# Mutational analysis of a minibinder against Exocyst complex component 1

## Target and binding site

Exocyst complex component 1 is a subunit of the exocyst, which tethers secretory vesicles to the plasma membrane. The sequence used here, from Euteleostomi, may represent a single domain of the protein.

Target sequence: MTAIKHALQRDIFTPNDERLLSIVNVCKAGKKKKNCFLCATVTTERPVQVKVVKVKKSDKGDFYKRQIAWALRDLAVVDAKDAIKENPEFDLHFEKIYKWVASSTAEKNAFISCIWKLNQRYLRKKIDFVNVSSQLLEGKVK

The site comprised helical residues Q9, R10, D11, T14, R121 and Y122, strand residues E18, R19, V42 and T43, and two loop segments, P15–N16–D17 and T44–E45–R46. The binder was a 65-residue minibinder that faced this surface with two helices joined by a short loop.

Starting binder sequence: NLEADLYEARLMERELARMFDYLLENNDEAVYQRKQRLLRRYRRLRRRIQQQQEEEDDEEGEGNQ

A model of the two together, with the target as the first chain:
Amino acid sequence: MTAIKHALQRDIFTPNDERLLSIVNVCKAGKKKKNCFLCATVTTERPVQVKVVKVKKSDKGDFYKRQIAWALRDLAVVDAKDAIKENPEFDLHFEKIYKWVASSTAEKNAFISCIWKLNQRYLRKKIDFVNVSSQLLEGKVK
Amino acid sequence: NLEADLYEARLMERELARMFDYLLENNDEAVYQRKQRLLRRYRRLRRRIQQQQEEEDDEEGEGNQ
Repeated sequence: MTAIKHALQRDIFTPNDERLLSIVNVCKAGKKKKNCFLCATVTTERPVQVKVVKVKKSDKGDFYKRQIAWALRDLAVVDAKDAIKENPEFDLHFEKIYKWVASSTAEKNAFISCIWKLNQRYLRKKIDFVNVSSQLLEGKVK
Repeated sequence: NLEADLYEARLMERELARMFDYLLENNDEAVYQRKQRLLRRYRRLRRRIQQQQEEEDDEEGEGNQ
């Protein structure tokens, strides 16, 4: 577990009764400063809730602020933009299309892989994964 | 004191994680209720730790820093 992931689990998610599974450092498309994280989480509420949570790192210190949470059941499309080439951009279609730029293509891909696994395990919902290689979803071969 | 509280918080975090992982696989009301009780104790401990850290920072920061 990275230092950032550990801090987020401790300071944001454990007190909120959530288990943090994956993070990706992002900014909104058109912005330059990557001071936000998208966080894939689960809760043990009944029924189990799977979420994507946006948190922002404070400029003034090493603390984080929870800003937005989306239920994964409301995710319709994950668009990775390019299945082959290095491209840190990706879109998540919830109630609207959220456009993100990750710190790296590898971070983006790991986060998308986690989203796919969580859907398979807990939701079994039809989510359209667009421009995502089948190798990225390895562990469950198409 | 602060160090003892930090150590206890780490123990609670580990136990909460184990209960959490168990509850993802099992619908066990008794374990769920134990987790909720531990979570309340943990939240109180975290508030105490945060307050202690803020008090120590204020004392040092009011020097020539």

All structures and binding effects described here were computed, and none was measured in a laboratory. Mutations always refer to the binder. Each variant was compared with the parent sequence, meaning the best design at that point.

## The target's T44–R46 loop and R10–D11 patch

Y32S, in the second helix, left predicted affinity about the same and was not retained. The tyrosine had rested against target R46, whereas the serine formed a hydrogen bond with target E45. Binder F20 and L24 also shifted, trading contacts with the target's V42–T44 stretch for contacts with D17, R19 and R121. These gains and losses may have offset one another.

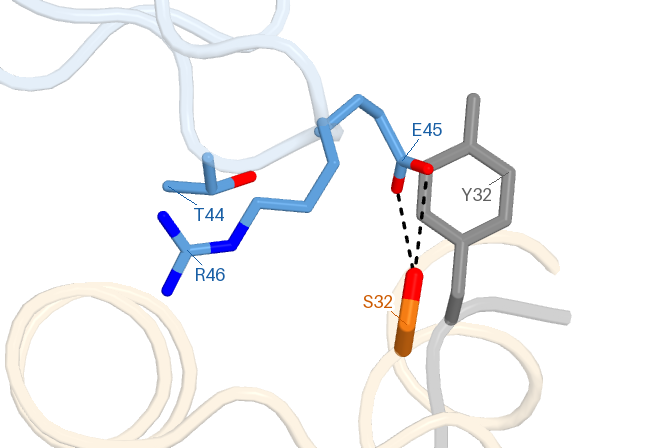
Y32S beside target T44, E45 and R46, with the old side chain in gray, the new one in orange and target residues in blue. The close-ups each come from a single predicted structure, whose polar contacts are dashed; some don't hold up in repeat predictions, and the text doesn't count them.

Predicted affinity decreased with R46K, farther along the same helix, and the arginine was kept. It had formed a salt bridge with target D11 and lain against target R10, hydrogen bonding to that residue's backbone despite their like charges. Lysine made only marginal contact with either. Positive charge alone therefore seemed insufficient, probably because bridging the two residues depended on arginine's longer reach and broad guanidinium group.

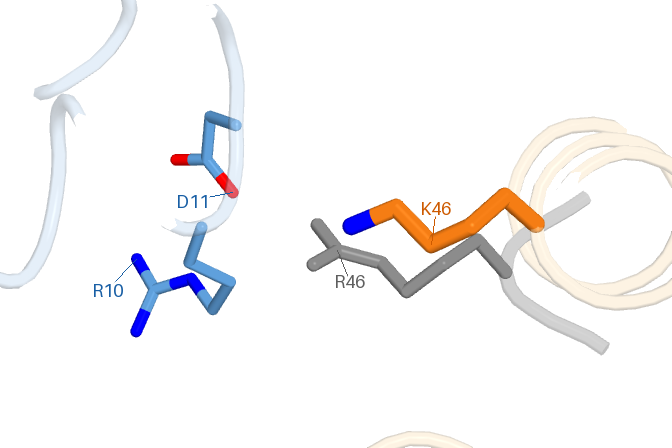
R46K with target R10 and D11.

L23M, in the first helix, was expected to hurt binding and was discarded. Methionine sat against target T44 much as leucine had. Binder L24, however, lost its contact with that threonine, while binder K35 moved closer against it. The flexible, unbranched methionine may have supported the local packing less well, although its own contacts did not explain the decrease.

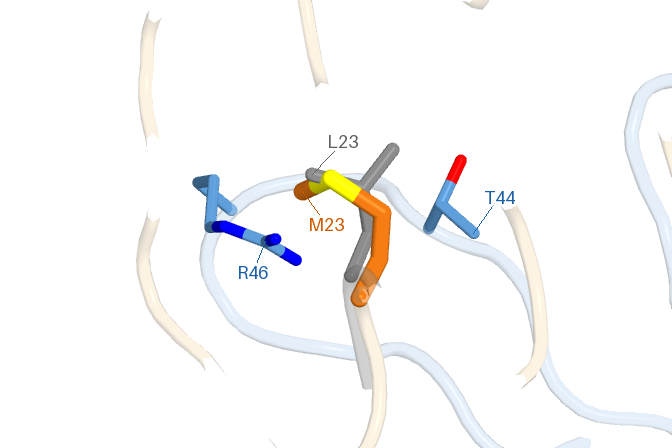
L23M near target T44 and R46.

With Q36R, in the second helix, predicted affinity rose. The glutamine had only grazed target D17, but the arginine formed a salt bridge with target E45. Binder Y32 also settled against E45, F20 gained contact with target T14, and the L24 backbone hydrogen bonded to target R121. In exchange, F20 and L24 lost contacts along the target's V42–T44 stretch. Pairing a long cationic side chain with the acidic loop residue was the likeliest source of the gain. This variant became the parent sequence.

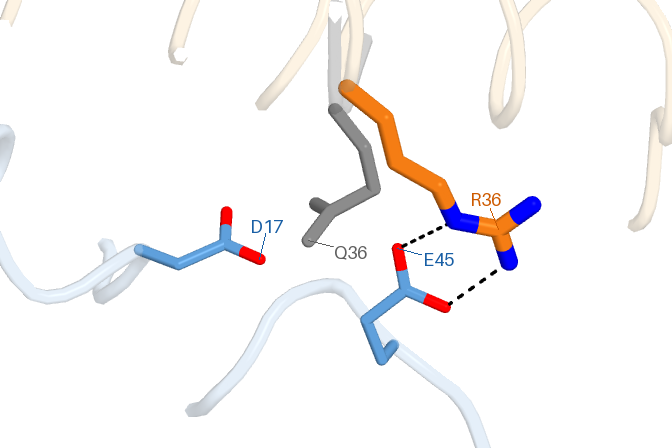
Q36R with target D17 and E45.

## The binder's connecting loop and second helix

N27E, in the loop between the helices, produced no appreciable change in predicted affinity and was not adopted. The asparagine had lain against target R46, and the glutamate preserved that contact while adding a salt bridge. An ion pair on a loop can yield little net benefit, since both charges must give up water and mobility to form it, and that may have been the case here.

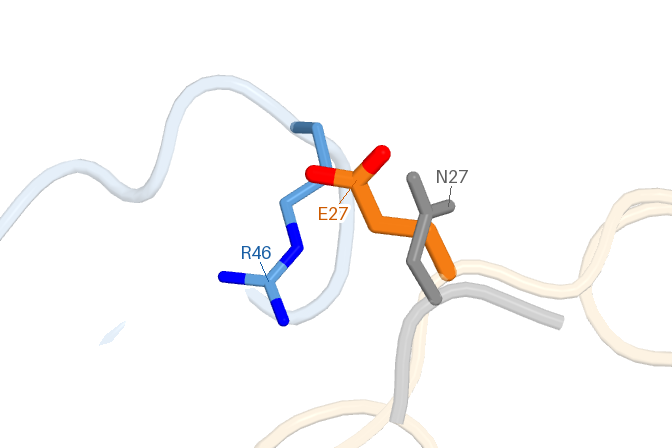
N27E beside target R46.

Predicted affinity fell with Y32E, so the parent sequence was kept. In that sequence, the tyrosine rested against target E45 and hydrogen bonded to target R46. The glutamate lost the hydrogen bond and placed its negative charge close to E45, against which binder R36 now also pressed. Because neutral serine had been tolerated at this position in the starting design, charge repulsion was a more plausible cause than loss of the aromatic ring.

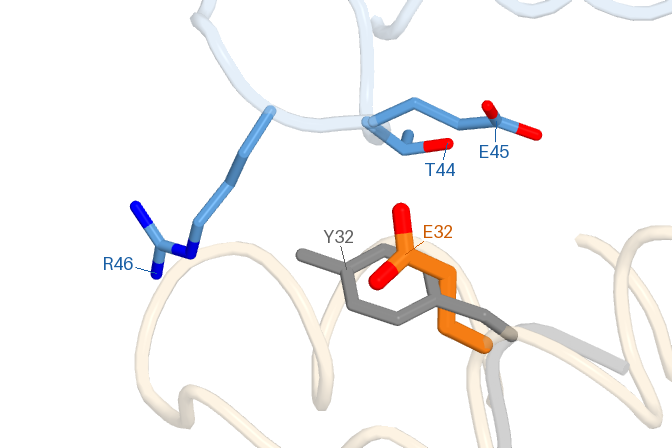
Y32E with target T44, E45 and R46.

L39V, in the second helix, caused a large decrease in predicted affinity and was dropped. Leucine had made close contact with target D17, whereas the shorter valine only skimmed T14, P15 and D17. A new hydrogen bond from binder Y42 to the backbone of target R10 did not compensate. Valine probably left a gap in the interface, and its β-branched side chain is also less favorable in a helix.

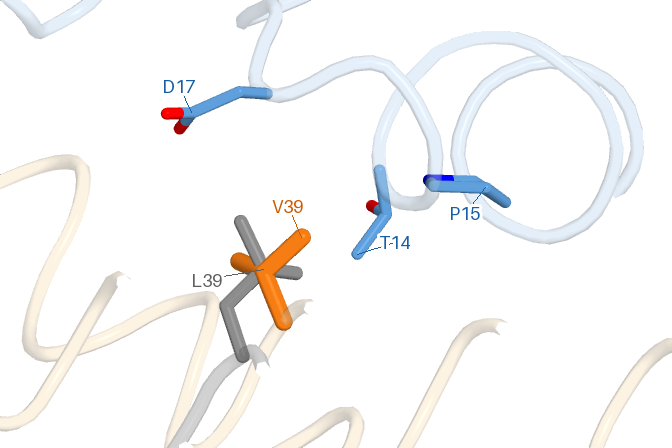
L39V facing target T14, P15 and D17.

The loop mutation N27G was predicted to be roughly neutral and was not carried forward. Glycine gave up nearly all of the asparagine's contact with target R46. Since neither adding a salt bridge nor removing the side chain made a clear difference, binder position 27 appeared to contribute little to the interface.

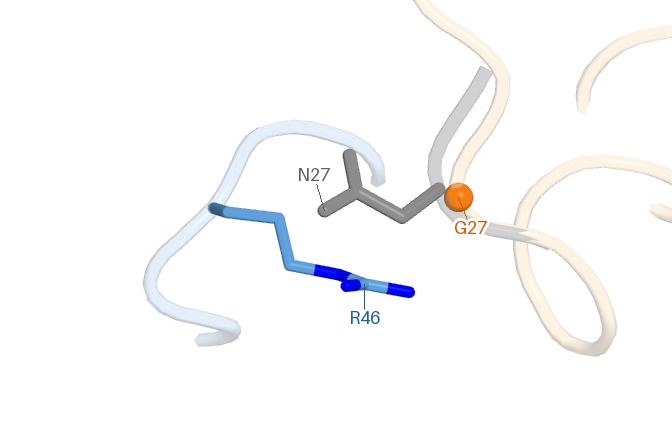
N27G near target R46.

## The surface around target T14 and P15

R43F, in the second helix, sharply lowered predicted affinity and was rejected. The arginine had donated a hydrogen bond to the backbone of target P15. The variant could not be placed reliably on the target, so no contacts could be assigned to the phenylalanine. Its ring has no hydrogen-bond donor, and a bulky nonpolar group was probably a poor partner for the carbonyl oxygen of this polar loop.

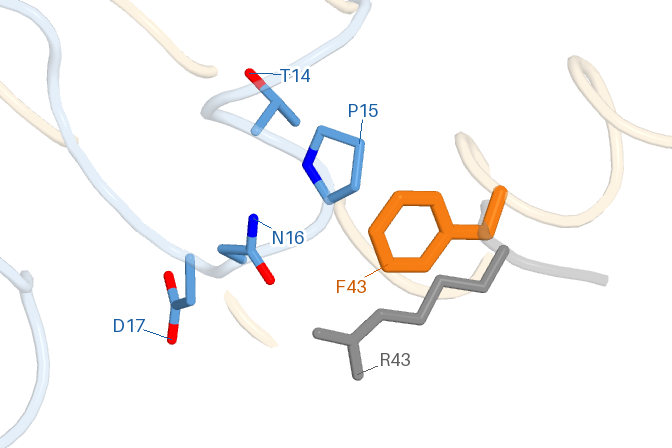
R43F with target T14, P15, N16 and D17.

At the neighboring position, Y42Q was expected to hurt binding severely, and the tyrosine was retained. Its ring had lain against target T14, whereas the glutamine variant yielded no dependable binding arrangement. An aromatic ring offers a broad, rigid surface for a threonine methyl group, which a flexible amide may have been unable to replace. Without a trustworthy structure, this explanation remained tentative.

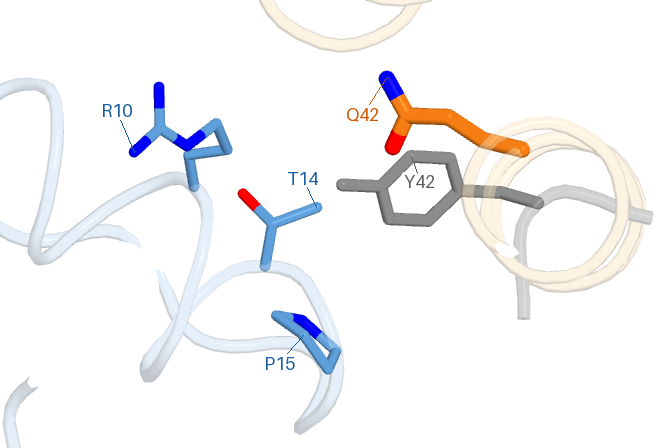
Y42Q with target R10, T14 and P15.

## Target R121, T44 and R19

Predicted affinity decreased with E25L, near the end of the first helix, and the mutation was not kept. The glutamate had formed a salt bridge with target R121, which the leucine scarcely reached. Binder N27 also lost its contact with target R46. Given the tolerance seen at position 27, loss of the charge pair was the more likely cause, suggesting that this salt bridge mattered more than the one introduced by N27E.

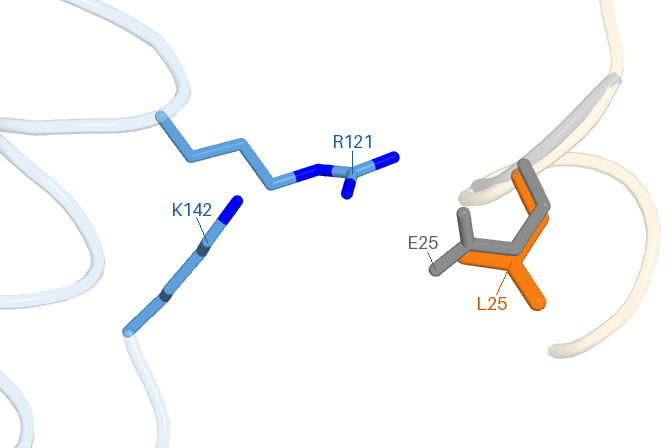
E25L with target R121 and K142.

K35H, in the second helix, led to a steep fall in predicted affinity and was discarded. The lysine had lain along target D17, formed salt bridges with D17 and E45, and hydrogen bonded to T44. Histidine merely rested against T44. The binder also shifted: its F20 left target T14 and E18 for V42, its E13 moved from target R10 to H6, and its E29 paired with target R46. A shorter, largely uncharged side chain apparently could not link the acidic residues of the two target loops, and the new contacts did not make up for that loss.

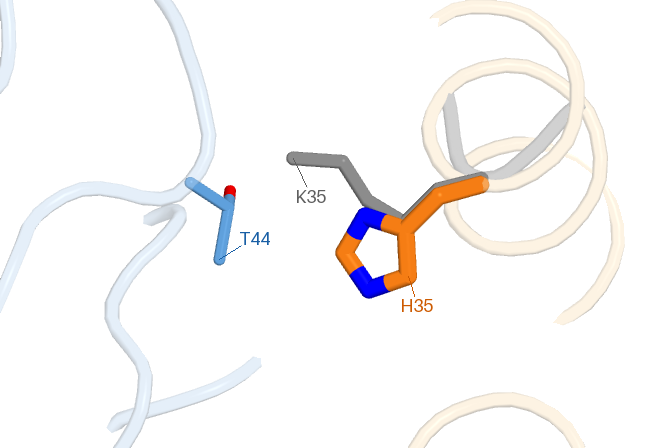
K35H beside target T44, with the old binder superimposed on the new pose.

L23N greatly reduced predicted affinity, leaving the parent sequence unchanged. The leucine had only slight contact with target T44 and R46, yet the asparagine variant had no reliable placement on the target. Direct contacts did not account for so large an effect. Leucine may instead have helped hold the binder's helices in position, a role poorly suited to a small polar residue with low helix propensity.

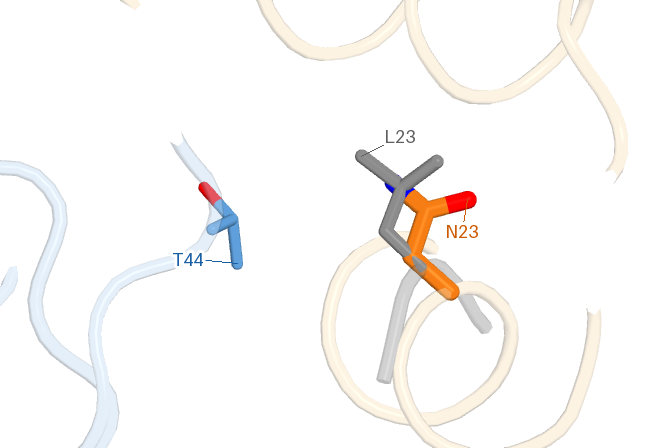
L23N near target T44.

Predicted affinity increased with A17L, in the first helix. The alanine had made no consistent contact with the target, whereas leucine reached target Q9 and R19. Binder L24 also regained its contact with target T44. Although glutamine and arginine have polar ends, their methylene groups offer nonpolar surface, and the larger side chain probably filled unused space against them. This variant, Q36R/A17L, became the parent sequence.

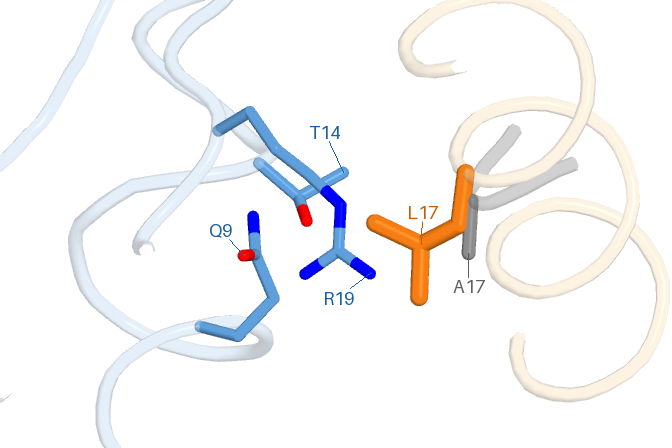
A17L with target Q9, T14 and R19.

L23E was expected to weaken binding substantially and was not adopted. Like the leucine, the glutamate hardly engaged target T44, and the contact changes lay elsewhere. Binder F20 lost target E18, L24 lost T44, and Y32 moved its hydrogen bond to the backbone of target R46, while binder E29 formed a salt bridge with that arginine. Methionine, asparagine and glutamate had thus all fared worse than leucine, the polar residues most severely. This pattern was consistent with an indirect role for L23 in hydrophobic packing.

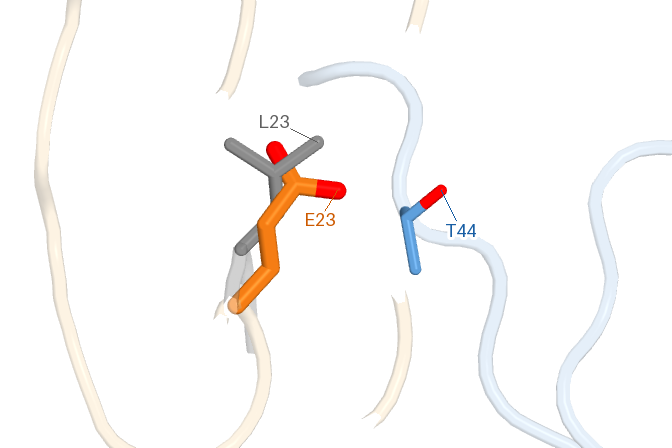
L23E near target T44.

## The second helix along the target's loops

R43H had little effect on predicted affinity, and the arginine stayed. Histidine preserved the hydrogen bond to the backbone of target P15. Binder Y32 gained a hydrogen bond to the backbone of target T44, while contacts were lost between binder L24 and target T44, binder Y42 and target T14, and binder R46 and target D11. The contacts did not explain why these losses were tolerated. Still, the contrast with phenylalanine suggested that position 43 needed a hydrogen-bond donor more than a full positive charge.

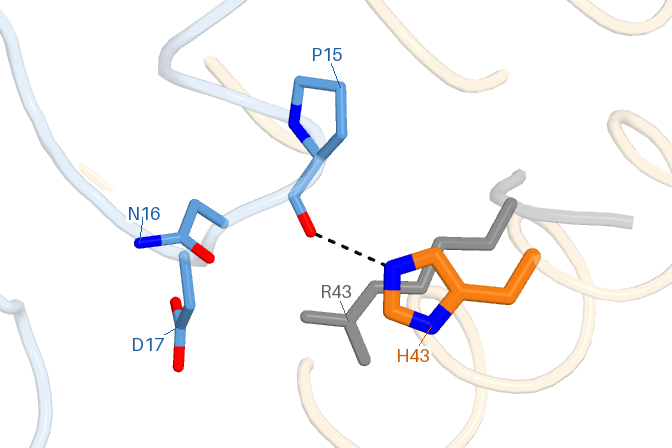
R43H with target P15, N16 and D17.

Predicted affinity was essentially unchanged by Y32A, which was not retained. The tyrosine's contact with target E45 and its hydrogen bond to target R46 both disappeared, and alanine made no lasting contact in their place. As with serine, the ring appeared dispensable. The result supported the view that Y32E had hurt by bringing a negative charge next to E45.

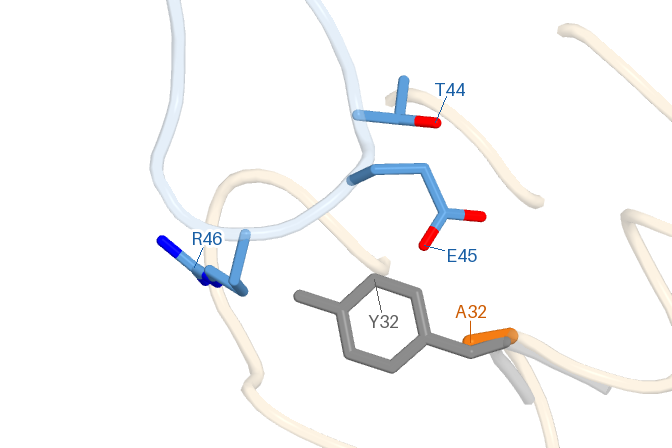
Y32A with target T44, E45 and R46.

R36I brought a large drop in predicted affinity and was rejected. The arginine's salt bridge with target E45 was lost, and isoleucine found no stable partner on the target. Binder K35 also lost its salt bridge with E45, and binder Y32 its hydrogen bond to target R46, although binder E29 gained a salt bridge with the latter. Arginine had now outperformed both glutamine and isoleucine, suggesting that its charge engaged E45 directly and helped keep K35 in place.

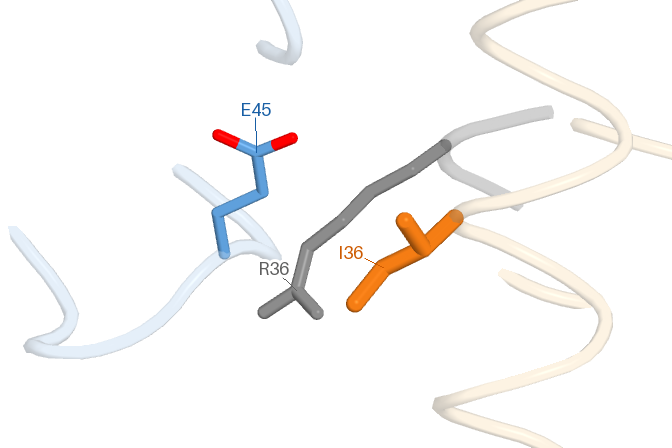
R36I facing target E45.

## The resulting interface

The best design overall was Q36R/A17L. Its predicted affinity was much higher than that of the starting design, and its interface was modelled with confidence.

Final binder sequence: NLEADLYEARLMERELLRMFDYLLENNDEAVYQRKRRLLRRYRRLRRRIQQQQEEEDDEEGEGNQ

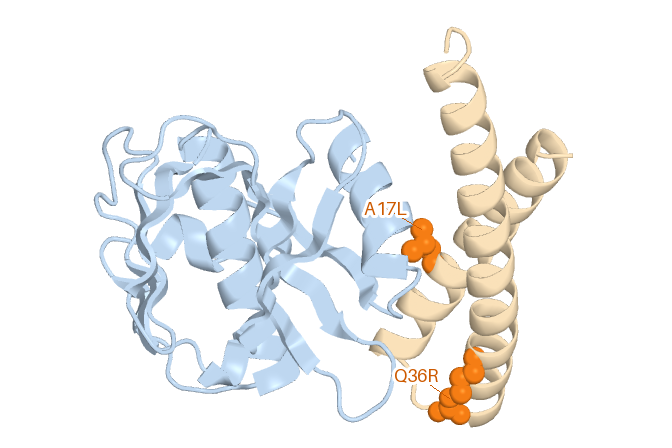
The whole final complex, with the target in pale blue, the binder in pale orange and the side chains that differ from the starting design as orange spheres.

On the binder's first helix, the predictions favored leucine at position 17 against target Q9 and R19, an acidic residue at 25 opposite target R121, and leucine at 23, probably as structural support. Binder F20 and L24 covered much of the site and D21 paired with target R19, but these positions were not varied.

On the second helix, the predictions favored long cationic side chains: K35 between target D17 and E45, R36 against E45, and arginine rather than lysine at 46, beside target R10 and D11. They also favored leucine at 39 against target D17, tyrosine at 42 over target T14 and P15, and a hydrogen-bond donor at 43 for the P15 backbone. Binder positions 27 and 32 were comparatively permissive. The changes to avoid, according to the predictions, were a negative charge at 32, polar residues at 23, smaller side chains at 35, 39 or 42, and nonpolar replacements at 25, 36 or 43.